Interface variants of a nanobody modelled against a Sphingobacterium ABM domain-containing protein

The starting design, a 126-residue nanobody, lay across a helical patch and a neighboring strand of an ABM domain-containing protein from Sphingobacterium. All structures and outcomes described here were predicted computationally rather than measured.

Target sequence: MDKTVKAYLQITLRINAADKGAASSVYDKFQASFLDQIKGAISAELLIGEEYIQLLHGFETAEDAKAFLSTELYNNSVLVALKPLILDNPEIRIFNVA

Starting design: QVQLVESGGGLVQPGGSLRLSCAASGFSISDPLVYTLGWFRQAPGQGLEAVAAIYVRVGSIYYADSVKGRFTISRDNSKNTLYLQMNSLRAEDTAVYYCAALAELPGYPGTFKVYWGQGTLVTVSS

The two are predicted to dock like this:
């Protein structure tokens, strides 16, 4: 309530439609840990499209979002747990909120 | 063009040692835009496992519990090369080993890419 998202980390992953359930299950395992453990973490959502999913993580600052990319939780969620399900390299972007 | 090329894999007996090299080209591993340099492995029929990583921006090093005390990650910036020294090798270390880098793209602030090598096979067998 008192925290305002000022940056988003957007990770876009191309996956087969058949794997969306598995991807969602993997994400559920990490979502609570992200919100509990990651400095500056405010929100965490999995967005599901036709050919893509997006991990959308809200942070207090862009620097907090960049710091998250150098954590074991990021490594274990994106580089390890999700990699077998994705078809291409992830698209990883940080956006500031206007 | 960014490339990572692993070498140094091969057949080794249990208890033996190998040193893997990951030669980088198209970027400097000491570039401030590099966030992580790491080694991953995948055994036949198994998922991918993180083995060791240097979190360059924060200056810390990660090791999987299964390799602590036996494996050492290092780099030589002058040779633009990441290393994995593997000692006291066991049969369960048999896998294809990949190096990887996470970096922010020059000229595109806020955009990041993960680069992977092609892998090098390590077989630990009598």
């Amino acid at each position: 309530m008192d925290k305002t998202v000022k940056a988003y980390l957007q990770i876009t992953l191309r996956i087969n439609a058949a794997d969306k359930g598995a991807a969602s299950s993997v994400y559920d395992k990490f979502q609570a840990s992200f919100l509990d453990q990651i400095k500056g973490a405010i929100s965490a959502e999995l967005l599901i499209g036709e050919e893509y999913i997006q991990l959308l993580h809200g942070f207090e600052t862009a620097e907090d979002a960049k710091a998250f990319l150098s954590t074991e939780l990021y490594n274990n969620s994106v580089l390890v747990a999700l990699k077998p399900l994705i078809l291409d390299n992830p698209e990883i972007r940080i956006f500031n909120v206007a | 063009q960014v490339q990572l090329v692993e070498s140094g894999g091969g057949l080794v007996q249990p208890g033996g040692s190998l040193r893997l090299s990951c030669a980088a080209s198209g970027f400097s591993i000491s570039d401030p835009l590099v966030y992580t340099l790491g080694w991953f492995r995948q055994a036949p029929g198994q998922g991918l496992e993180a083995v060791a990583a240097i979190y360059v921006r924060v200056g810390s090093i990660y090791y999987a519990d299964s390799v602590k005390g036996r494996f050492t990650i290092s780099r030589d910036n002058s040779k633009n090369t990441l290393y994995l020294q593997m000692n006291s090798l066991r049969a369960e270390d048999t896998a294809v080993y990949y190096c990887a880098a996470l970096a922010e793209l020059p000229g595109y602030p806020g955009t990041f890419k993960v680069y992977w090598g092609q892998g090098t096979l390590v077989t630990v067998s009598s």

Numbering is sequential along each chain and follows no antibody scheme. In the binder's CDR3, Gly110 and Phe112 formed backbone hydrogen bonds with target Ile94 and Ile92, respectively. The Phe112 ring rested against both isoleucines and target Leu69, which binder Leu102 also touched. CDR1 and CDR2 met the target between Lys66 and Glu72, and the framework covered target Leu79, Val80 and Lys83. Each step was made on the running best, initially this design, and compared with it.

Step 1 put tryptophan in place of Tyr35, serine in place of Thr36 and leucine in place of Phe112, for a large predicted loss. No reliable pose emerged. Tyr35 had rested on target Lys66, so two packing residues changed together and neither could be singled out.

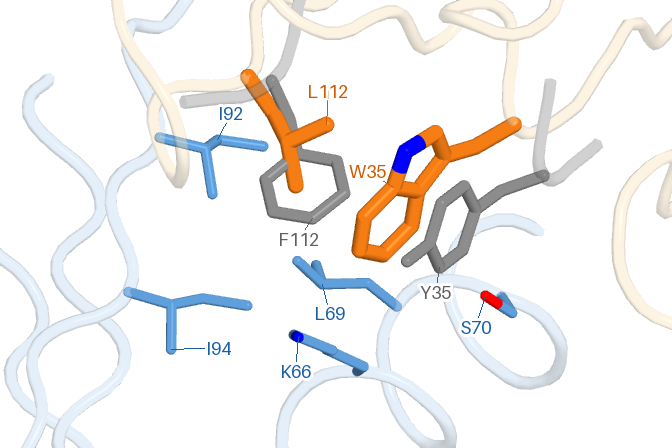
Leucine in place of Phe112 and tryptophan in place of Tyr35 near target Lys66, Leu69 and Ile92, with old side chains gray, new ones orange and target residues blue. Only one of the repeated predictions is pictured each time, with dashes for its possible hydrogen bonds; the description keeps to bonds found in a majority of the models.

In step 2, serine in place of Tyr55, arginine in place of Tyr62 and glutamine in place of Phe112 were computed to be strongly unfavorable. The binder could not be placed with confidence. Both tyrosines had touched target Glu72, and exchanging three interface rings for polar side chains probably removed much of the packing.

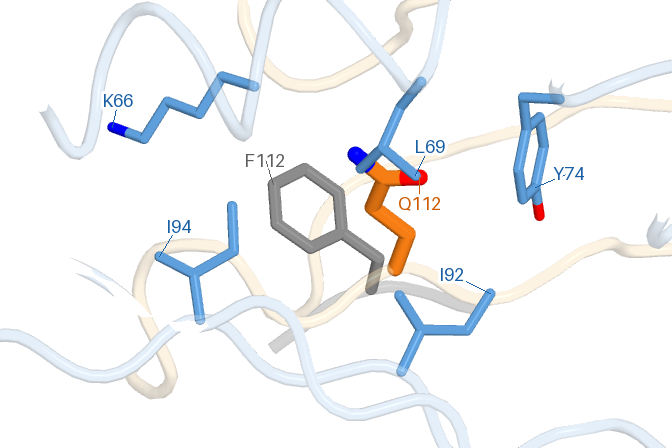
Glutamine in place of Phe112, overlaid on the earlier pose, near target Leu69, Ile92 and Ile94.

Step 3, proline in place of Leu102, was far inferior by the score. Leucine had packed against target Leu69, whereas the variant had no dependable pose. Proline is shorter and restricts the backbone, so it may have both removed that contact and distorted CDR3.

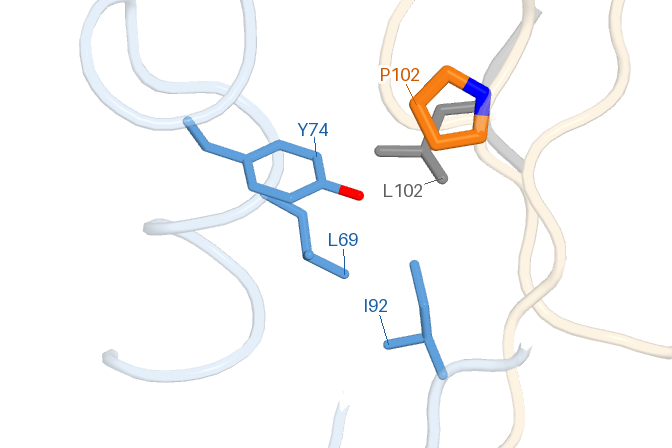
Proline in place of Leu102, with target Leu69, Tyr74 and Ile92.

Step 4 combined proline in place of Leu102 with arginine in place of Glu104 and gave a large predicted loss. The pose was again uncertain. Glu104 had only grazed target Lys66, and the proline alone could account for the result.

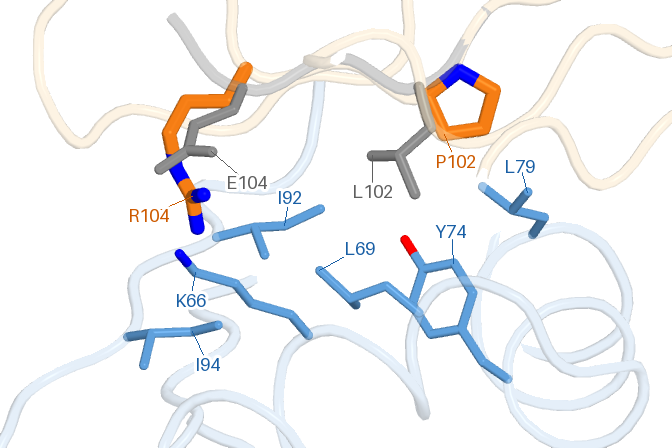
Proline in place of Leu102 and arginine in place of Glu104, overlaid on the earlier pose, near target Lys66 and Leu69.

Threonine in place of Ile61, in step 5, was computed to be about neutral and was not kept. Neither residue at this CDR2 position held a steady contact with the target, which probably explains the tolerance.

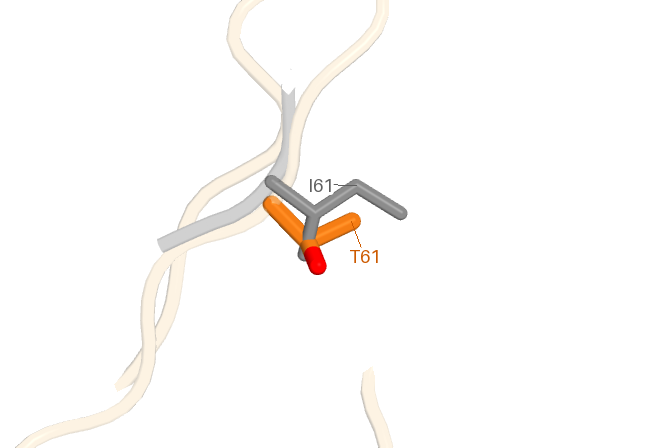
Threonine in place of Ile61, with no target residue near enough to draw.

Step 6 put asparagine in place of Phe112, and the predicted loss was large. No trustworthy pose remained. A small polar amide is a poor partner for target Leu69, Ile92 and Ile94, and this lone replacement suggested that the interface depended on covering them.

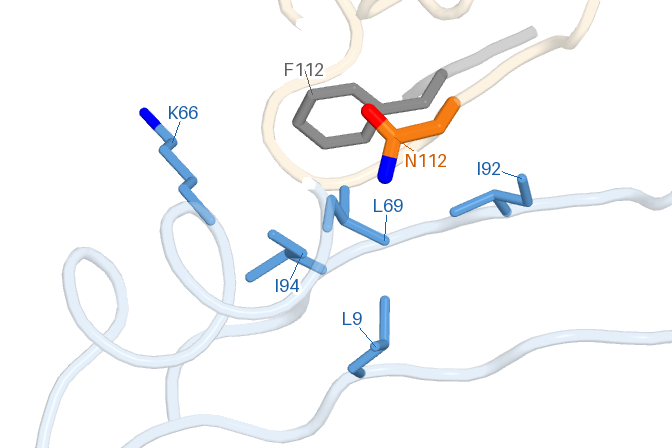
Asparagine in place of Phe112, overlaid on the earlier pose, near target Leu69, Ile92 and Ile94.

In step 7, phenylalanine in place of Gly110 was inferior by the score. Glycine had bonded to target Ile94 through its backbone, but the variant's placement was unreliable. Bulk alone is a doubtful explanation, and the contacts offered no other.

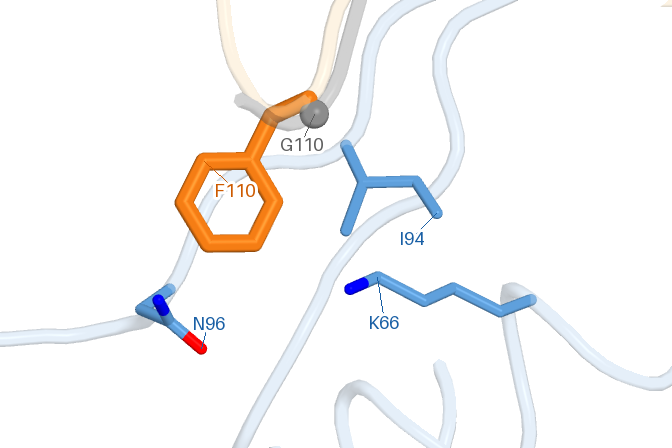
Phenylalanine in place of Gly110, with target Lys66, Ile94 and Asn96.

Step 8, tyrosine in place of Thr111, produced little predicted change and was set aside. Both side chains lay against target Arg93, so the larger ring apparently added nothing useful at this CDR3 position.

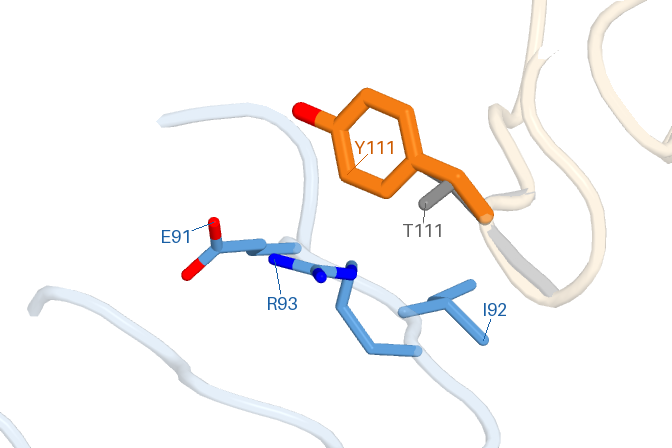
Tyrosine in place of Thr111, with target Glu91, Ile92 and Arg93.

Step 9 introduced serine in place of Pro32 and leucine in place of Gly110, a predicted gain that became the running best. Leucine kept the backbone bond to target Ile94 and added nonpolar packing against it, although binder Tyr55 packed less against target Glu72. Position 32, in CDR1, had no stable target contact before or after. The new packing may have helped, but the two replacements were not tested separately.

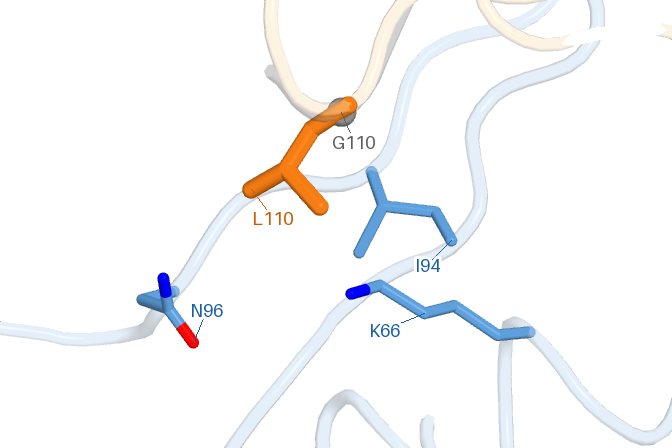
Leucine in place of Gly110, with target Lys66, Ile94 and Asn96.

Glutamate in place of Leu110, in step 10, was computed to be strongly unfavorable. It retained the contacts with target Ile94 and reached target Lys66, while a hydrogen bond between binder Tyr35 and target Ser70 disappeared. Holding a charge against a nonpolar isoleucine may have cost more than the nearby lysine could repay.

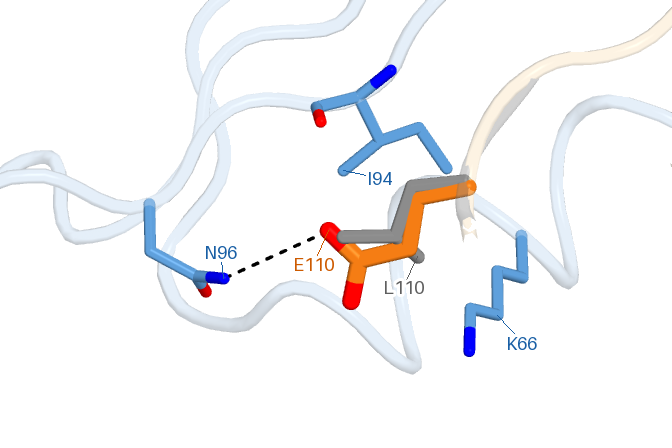
Glutamate in place of Leu110, with target Lys66, Ile94 and Asn96.

Step 11 put tryptophan in place of Leu110, tyrosine in place of Phe112 and alanine in place of Lys113, for a predicted loss. Tryptophan extended to target Ala62 and Lys66, tyrosine preserved the phenylalanine's contacts, and position 113 stayed peripheral. However, binder Phe40 and Val114 came away from target Leu79. The larger rings may have shifted the binder, though no single cause was isolated.

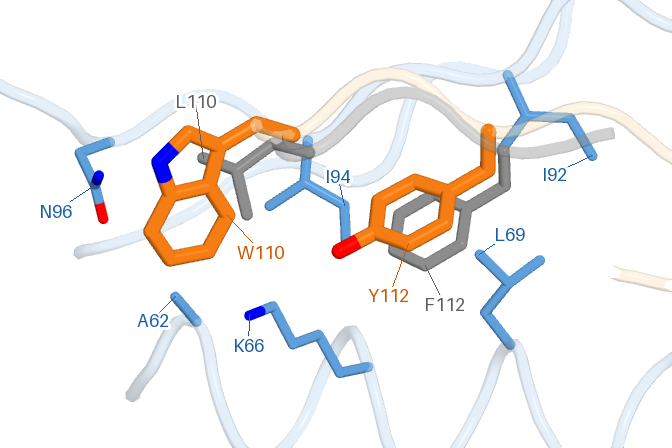
Tyrosine in place of Phe112 and tryptophan in place of Leu110, near target Ala62, Lys66, Leu69 and Ile94.

In step 12, glutamine in place of Val114 was superior by the score and joined Ser32 and Leu110 in the running best. Like valine, it packed against target Leu79. Elsewhere, binder Leu48 gained contact with target Val80 and binder Tyr62 with target Asn76, while binder Tyr55 left target Thr71. The longer, unbranched side chain may have let the binder settle differently on the helical patch.

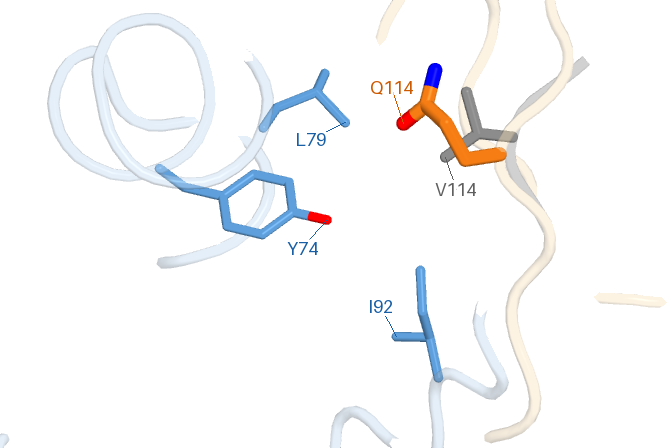
Glutamine in place of Val114, with target Tyr74, Leu79 and Ile92.

Step 13, with phenylalanine in place of Tyr62, isoleucine in place of Leu110 and proline in place of Phe112, was computed to be unfavorable. Without its hydroxyl, binder position 62 lost a hydrogen bond to target Asn76. Proline, which has no amide hydrogen, lost the backbone bond to target Ile92, and Ile110 made no lasting contact. New CDR1 and CDR2 contacts apparently did not make up for the disrupted strand pairing.

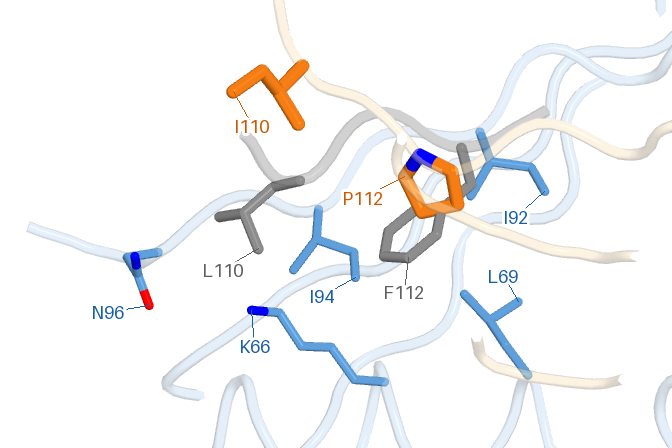
Proline in place of Phe112 and isoleucine in place of Leu110, near target Leu69, Ile92 and Ile94.

Proline in place of Tyr55 and methionine in place of Leu110 brought a large predicted loss in step 14. Tyrosine had covered target Ser70, Glu72 and Asn75, whereas proline merely brushed Ser70. Methionine kept the contacts with target Ile94 and added target Lys66, leaving the CDR2 proline as the likelier, though unproven, cause.

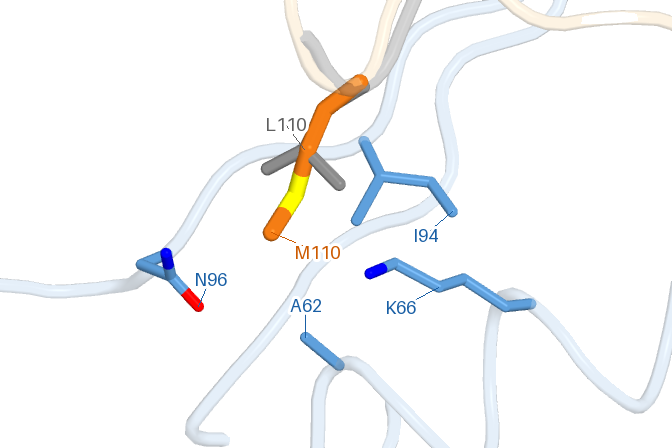
Methionine in place of Leu110, near target Ala62, Lys66 and Ile94.

Step 15 put phenylalanine in place of Tyr55, glycine in place of Leu110 and arginine in place of Lys113. The set was computed to be favorable and became the running best. Phe55 lay against target Ser70, Thr71 and Asn75, exchanging Glu72 for Thr71. Gly110 kept only the backbone bond to target Ile94, and Arg113 touched target Asn89 more lightly than lysine had. These contacts did not clearly explain the gain, but they indicated that side-chain packing at 110 was dispensable, as was the bond between binder Tyr35 and target Ser70, which was also lost.

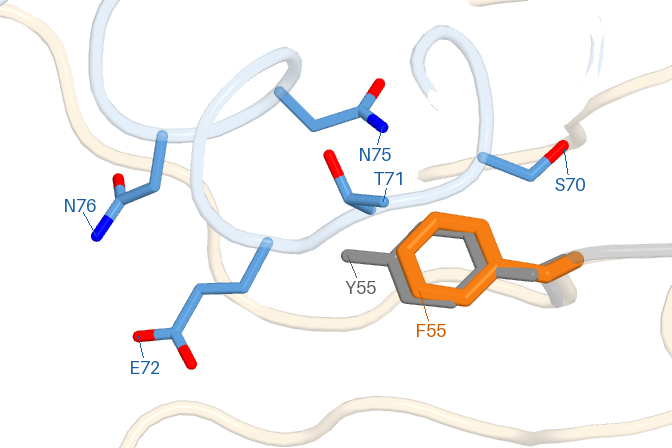
Phenylalanine in place of Tyr55, near target Ser70, Thr71, Glu72 and Asn75.

In step 16, serine in place of Thr36, aspartate in place of Gly110 and lysine in place of Arg113 were far inferior by the score. Positions 36 and 113 had only glancing contacts to lose. Aspartate formed a salt bridge with target Lys66 but also pressed against target Ile94. Although its effect was not isolated, it echoed glutamate in step 10, suggesting that an acid fits poorly here even when paired.

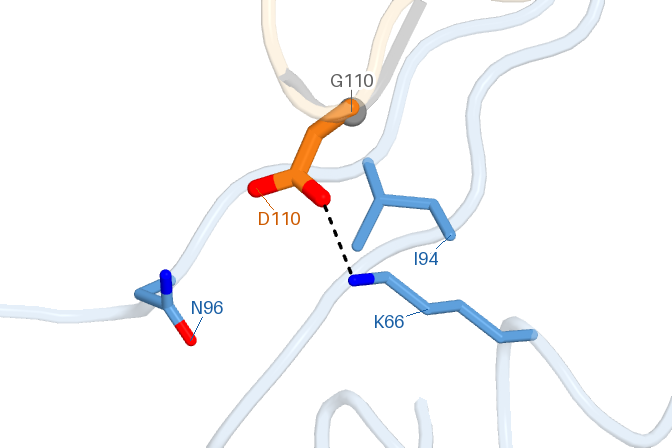
Aspartate in place of Gly110, with target Lys66, Ile94 and Asn96.

The best design overall came from step 15 and was far superior to the start by the score. It carried Ser32, Phe55, Arg113 and Gln114, with glycine restored at 110, and its interface was predicted with confidence.

Final design: QVQLVESGGGLVQPGGSLRLSCAASGFSISDSLVYTLGWFRQAPGQGLEAVAAIFVRVGSIYYADSVKGRFTISRDNSKNTLYLQMNSLRAEDTAVYYCAALAELPGYPGTFRQYWGQGTLVTVSS

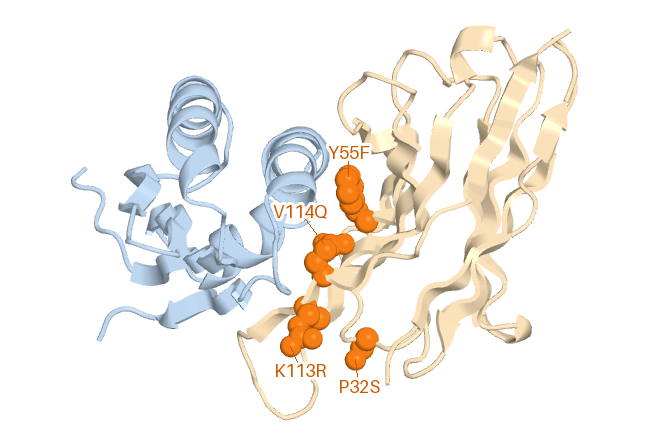
The whole final complex, with the target pale blue, the binder pale orange and side chains that differ from the start as orange spheres.

For this target, the predictions favor a binder whose backbone at 110 and 112 pairs with target Ile94 and Ile92, with phenylalanine at 112 and leucine at 102 covering the nonpolar patch around target Leu69. Glycine or leucine suits binder position 110. Across the helical patch and adjoining loop, they favor aromatic rings at binder positions 35, 55 and 62 and glutamine at 114, supported by framework Phe40, Leu48 and Trp116, which were never varied. They disfavor an acid or phenylalanine at 110, a small polar residue at 112 and proline at 102. Proline at 55 or 112 also appears best avoided, although each was tried only alongside other replacements.